# Side-chain replacements in a minibinder against a DUF1292 protein

The starting design is a helical minibinder of 94 residues, modeled against the strands and adjoining loops of a DUF1292 domain-containing protein from Pseudomonadota. All structures and outcomes here are computed rather than measured, so every effect on binding is a prediction.

Target sequence: MNDNDKFDAFDFIINEEDEVMLLLYAREGEAKDAVIEIDAGNRSAVLYRNEEDGVVIDRIPDDAFDSLQDADSLMVCELSREEKEEDVEIVRAYEADIVL

Starting design: MSKKAESLLKALKKLLGEEIFNELVEKYKELGEKNPEKGIQEILRKGIRIAVERAKTGSKEIKEIVEKLREEIYFYIAEKEAEEYKKKKKKAKQ

Binder helix 4 covers a largely hydrophobic surface that includes target Ile13, Met21, Leu23, Met75, Cys77 and Ile90. Toward either end of this stretch, binder Tyr74 and Tyr85 hydrogen bond to target Glu95 and Asp11, respectively. Helix 3 faces acidic residues: binder Arg45 forms a salt bridge with target Glu19, which also lies near binder Glu42, and binder Arg49 pairs with target Glu95. Each round modifies the best design so far, the incumbent, and is compared with it.

## Helix 3 and the acidic edge

Round 1 makes the replacement K38Y in helix 3, and the variant is predicted to bind better. Lys38 only grazes target Asn15, whereas the tyrosine lies against both Asn15 and Glu16. Binder Leu31 also gains contact with target Glu17. The broad ring probably gives this loop more surface to rest on than a flexible lysine does. K38Y is carried forward.

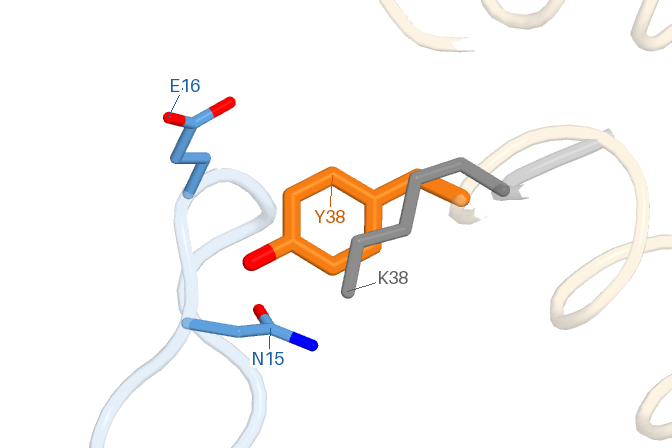
K38Y beside target Asn15 and Glu16, with the old side chain in gray, the new one in orange and target residues in blue. Dashes in these pictures mark polar contacts in a single prediction; the text counts only contacts that most of the models share.

In round 2, R45E on the same helix ranks far lower. The arginine forms a salt bridge with target Glu19, and the glutamate variant has no reliable modeled placement. Losing that pairing and bringing a negative charge to an acidic surface are both plausible causes. Arg45 stays.

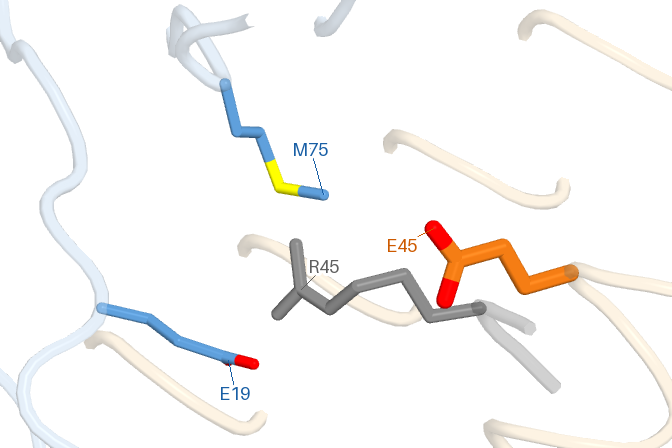
R45E with target Glu19 and Met75.

## Helix 4 and the neighboring charges

Round 3 tests Y74R in helix 4, which is predicted to destabilize the complex severely. Tyr74 lies across target Met75, Ala93, Tyr94 and Glu95 and hydrogen bonds to the last of these. Arginine could in principle pair with Glu95, but no dependable binding mode emerges, suggesting that charge cannot substitute for the ring's fit against the strands.

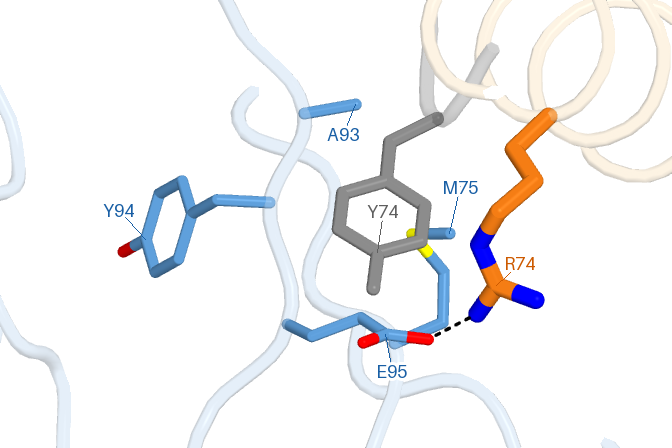
Y74R with target Met75, Ala93, Tyr94 and Glu95.

Y74E, in round 4, also ranks far below the incumbent, and the binder's position becomes uncertain. Glutamate lacks the aromatic face and would sit near the like charge of target Glu95. Since either charge is disfavored here, the missing ring is the likely common factor.

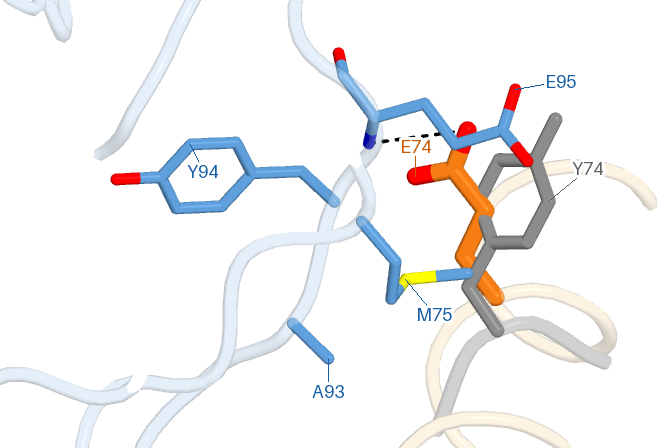
Y74E with target Met75, Ala93, Tyr94 and Glu95.

Round 5 introduces E79I, farther along helix 4, and predicted binding is far worse. Glu79 rests against target Ile90, so a hydrophobic replacement might seem suitable, yet the variant cannot be placed with confidence. The contacts do not explain this result. Glu79 is retained.

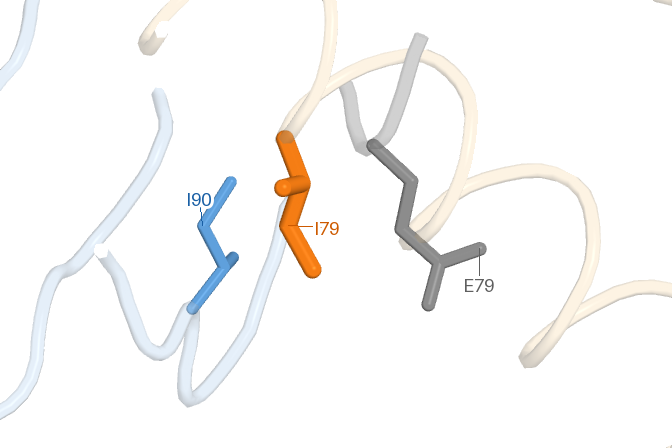
E79I with target Ile90.

With Y74A in round 6, the design ranks lower, though by less than with either charged replacement. Its bound arrangement is again unresolved. Alanine is too short to cover the surface around target Met75 or to reach toward Glu95, but it may avoid the extra cost of burying a charge. The incumbent keeps Tyr74.

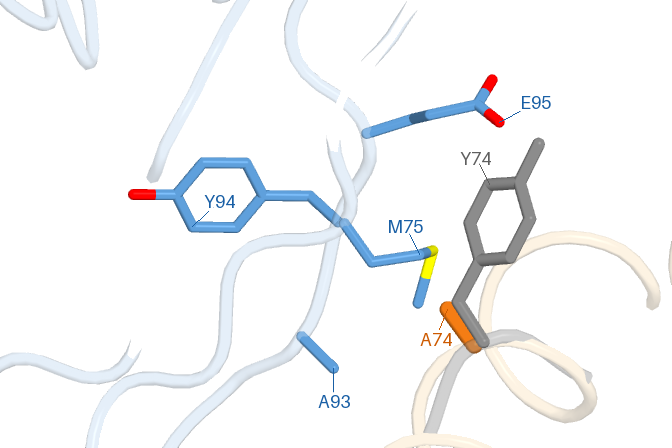
Y74A laid onto the incumbent's pose, with target Met75, Ala93, Tyr94 and Glu95.

Round 7 changes the adjacent position with F75D, which is predicted to bind far worse. Phe75 leans on target Ile90 and Arg92, while the aspartate variant yields no trustworthy complex. A small, strongly hydrated carboxylate is probably a poor partner for the isoleucine, even with an arginine nearby.

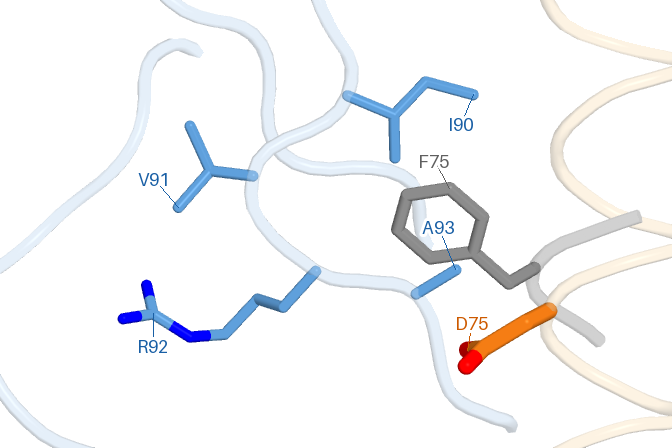
F75D with target Ile90, Val91, Arg92 and Ala93.

Round 8 returns to helix 3 with R45D, and the predicted destabilization is large. Aspartate cannot reproduce the arginine's salt bridge to target Glu19, and the model offers no settled geometry. Both acids fare badly here, which suggests that adjusting their length does not make up for losing the long, positive side chain.

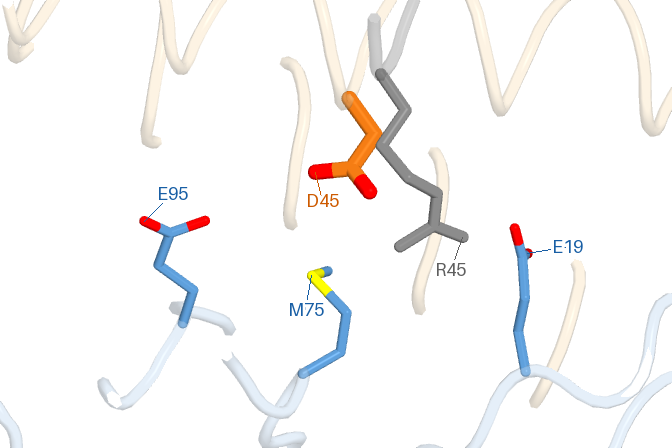
R45D with target Glu19, Met75 and Glu95.

## The rim and the center of the interface

In round 9, Y85L toward the end of helix 4 ranks lower. In this incumbent, Tyr85 hydrogen bonds to target Asp11 and contacts Ile13 and Leu23. The variant's contacts cannot be assigned reliably, but leucine has no hydroxyl and a shorter reach, so it may hold this end of the helix less well in the present design. Tyr85 remains.

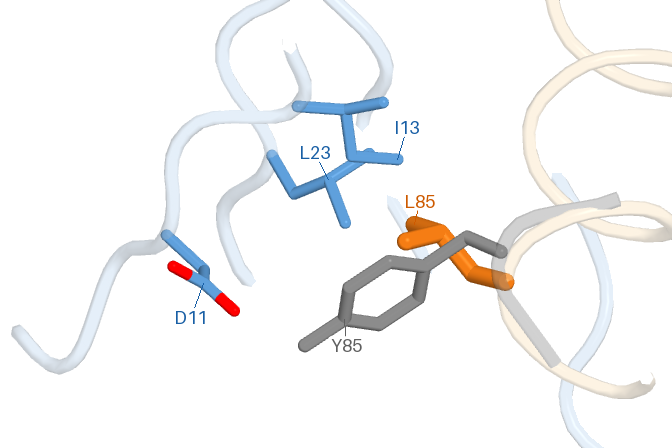
Y85L laid onto the incumbent's pose, with target Asp11, Ile13 and Leu23.

L31V in helix 2 leaves the ranking essentially unchanged in round 10. Leu31 sits against target Glu17, which the shorter valine hardly reaches. This peripheral contact appears to contribute little, and the incumbent stands.

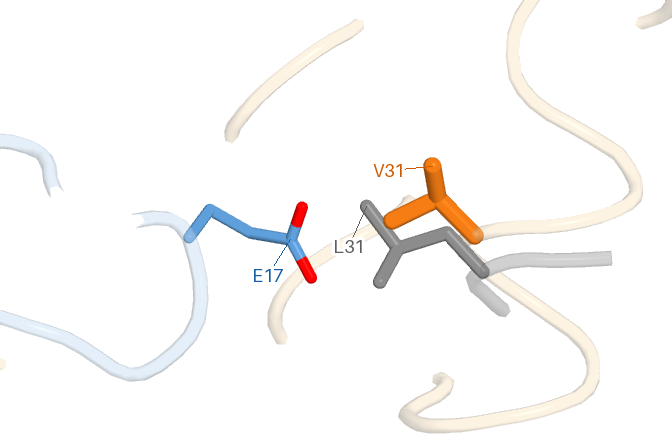
L31V with target Glu17.

Round 11 places A78K in the middle of helix 4, and the variant ranks far lower. Ala78 fits directly against target Cys77, within the hydrophobic surface. No convincing bound structure is obtained with lysine, which probably lacks both the room for its length and the water for its charge.

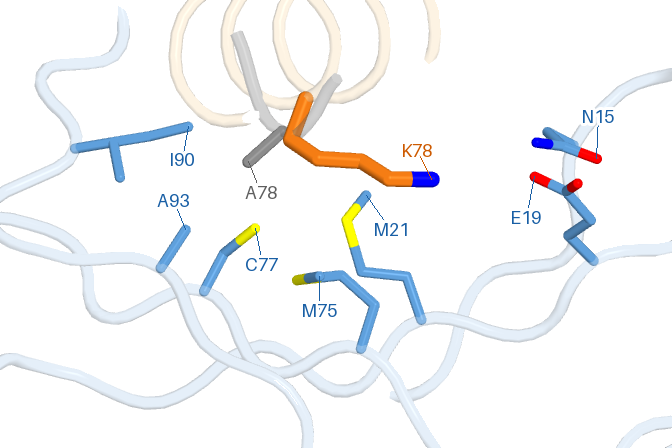
A78K with target Cys77 and surrounding residues, including Met21, Met75 and Ile90.

In round 12, K90S near the binder's C terminus is predicted to bind about as well as the incumbent. The lysine's salt bridge to target Glu86 disappears, and serine makes only a glancing contact with target Asp5. An ion pair at the rim may be worth little because water competes for both partners. The replacement is not adopted.

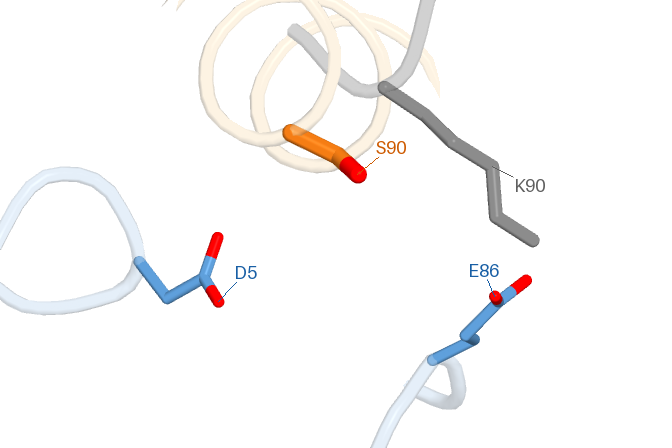
K90S with target Asp5 and Glu86.

Round 13 combines R45I/R70N, on helices 3 and 4, and the pair is predicted to destabilize the complex greatly. Arg45 bridges to target Glu19, whereas Arg70 has no persistent target contact. The variant's placement is uncertain. Loss of Arg45 is the likelier cause, given the earlier replacements there, but this round does not separate the two changes.

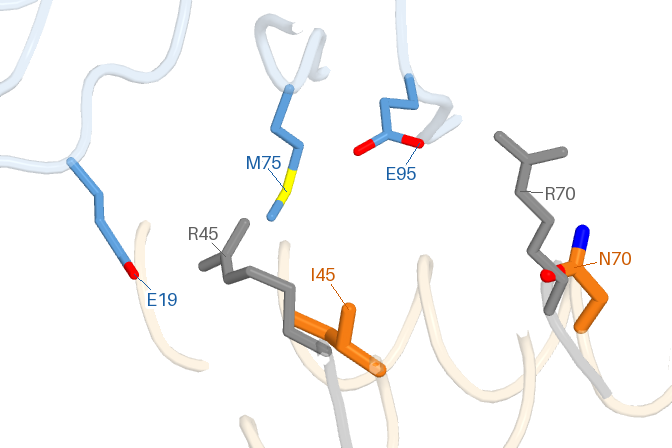
R45I/R70N with target Glu19, Met75 and Glu95.

## The surface around target Leu23 and Ile90

Round 14 tests A82L in helix 4, and the design is predicted to bind far better. Ala82 scarcely reaches target Met21 and Ile90, while leucine settles against Leu23 and Ile90. The larger side chain appears to fill a gap and bury hydrophobic surface on both partners. A82L joins K38Y in the incumbent.

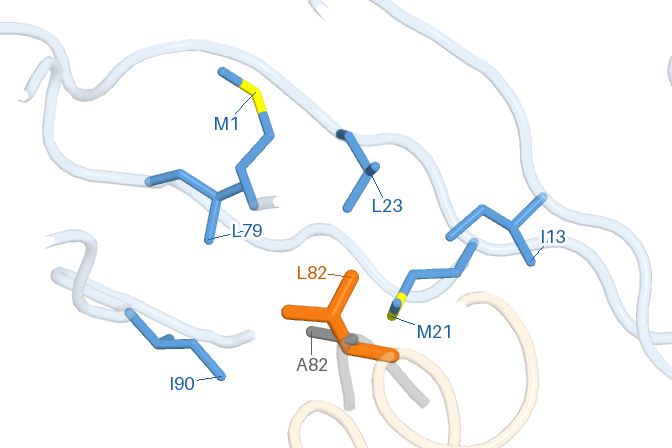
A82L with target residues including Met21, Leu23 and Ile90.

L82F, in round 15, ranks about level with the new incumbent. Phenylalanine keeps the contacts with target Leu23 and Ile90 and extends to Leu79 and Val88, while binder Lys89 gains a salt bridge to target Glu85. The wider footprint brings no clear advantage, perhaps because leucine already fills the useful space. Leu82 stays.

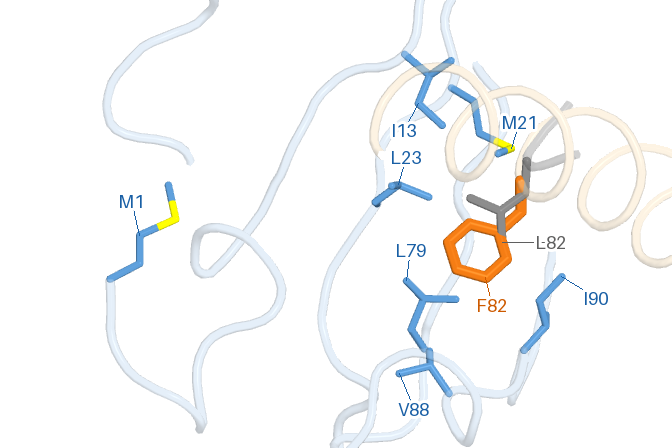
L82F with target residues including Leu23, Leu79, Val88 and Ile90.

## The carboxylates facing helix 3

Round 16 makes R49Q in helix 3, with little change in predicted binding. In the incumbent, Arg49 forms salt bridges with target Glu95 and Asp97 and a hydrogen bond with Ser73. Glutamine offers only a hydrogen bond to Glu95, so a neutral polar contact seems sufficient here. The incumbent keeps Arg49.

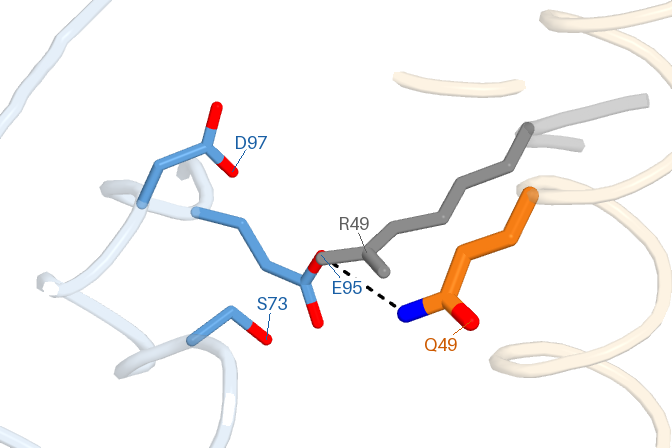
R49Q with target Ser73, Glu95 and Asp97.

In round 17, E42K on the same helix is predicted to stabilize the complex. Glu42 holds a negative charge near target Glu19, and lysine turns that encounter into a salt bridge. Binder Arg45 gives up its own bridge to Glu19 and gains contact with target Met75, while binder Arg49 loses its hydrogen bond to target Ser73. Exchanging repulsion for attraction probably outweighs these losses. E42K is carried forward.

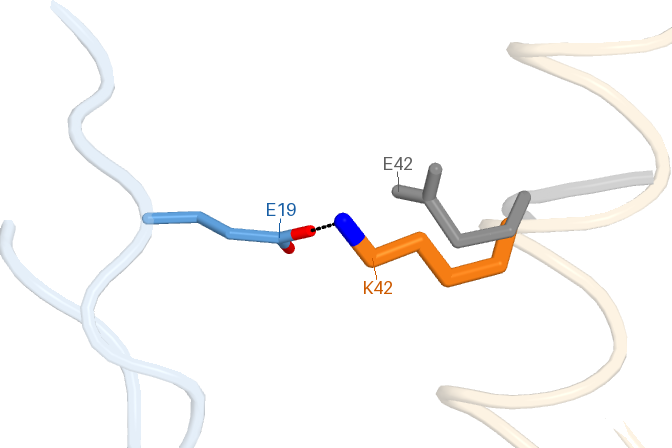
E42K with target Glu19.

## Helix 4 over target Ile13, Met21 and Met75

Round 18 repeats Y85L, which now ranks about the same as the incumbent. By this stage Tyr85 contacts only target Ile13, without its earlier hydrogen bond to Asp11, and leucine preserves that contact. With binder Leu82 now covering target Leu23, the design may depend less on the tyrosine than it does in round 9. Tyr85 is kept.

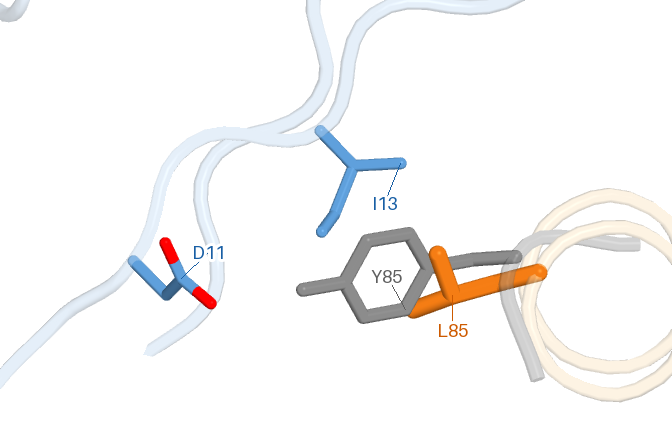
Y85L with target Asp11 and Ile13.

Round 19 pairs I77V/E81M in helix 4, and the variant ranks higher. Val77 maintains the isoleucine's contact with target Met75. Glu81 hydrogen bonds to target Asn15 and touches Met21, whereas Met81 lies among target Glu19, Met21 and Met75.

Elsewhere, binder Tyr38 gains a hydrogen bond to the backbone of target Glu16, and binder Arg45 recovers its bridge to Glu19. Against this, target Glu95 loses its close packing with Arg45 and its hydrogen bond with binder Tyr74, and binder Glu84 approaches the like charge of Glu16. Methionine plausibly suits this hydrophobic patch with its acidic border better than glutamate does, but neither replacement is tested alone. Both are carried forward.

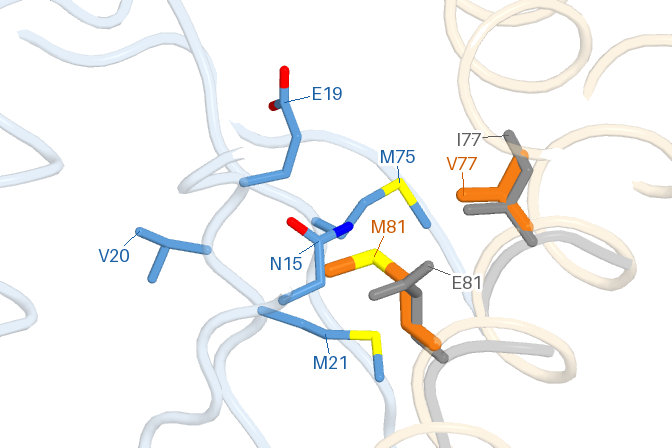
I77V/E81M with target Asn15, Glu19, Val20, Met21 and Met75.

## The interface as a whole

The best design of the series carries K38Y/E42K/I77V/E81M/A82L. It ranks far higher than the starting design, and its interface is modeled with confidence.

Final design: MSKKAESLLKALKKLLGEEIFNELVEKYKELGEKNPEYGIQKILRKGIRIAVERAKTGSKEIKEIVEKLREEIYFYVAEKMLEEYKKKKKKAKQ

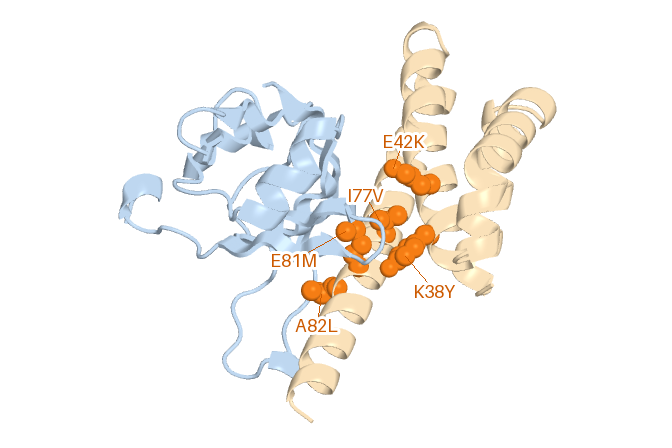
The whole final complex, with the target in pale blue, the binder in pale orange and the side chains that differ from the start as orange spheres.

The predictions favor a closely fitted, mostly hydrophobic face on binder helix 4. Aromatic Tyr74 and Phe75 cover the target from Met75 across to Ile90, small Ala78 sits over target Cys77, and leucine or phenylalanine at binder position 82 reaches target Leu23 and Ile90. Binder Val77 and Met81 are favored as a pair. Added hydrophobicity is not always preferred, since glutamate ranks far above isoleucine at binder position 79.

On helix 3, the predictions favor tyrosine at position 38, against the target's Glu16 loop, and positive side chains at 42 and 45, facing target Glu19. Binder positions 31, 49 and 90 tolerate the replacements tried, while position 85 accepts leucine only in the later design. The changes to avoid, by these predictions, are acidic side chains near target Glu19, loss of the rings at binder positions 74 and 75, and a long, charged residue at position 78.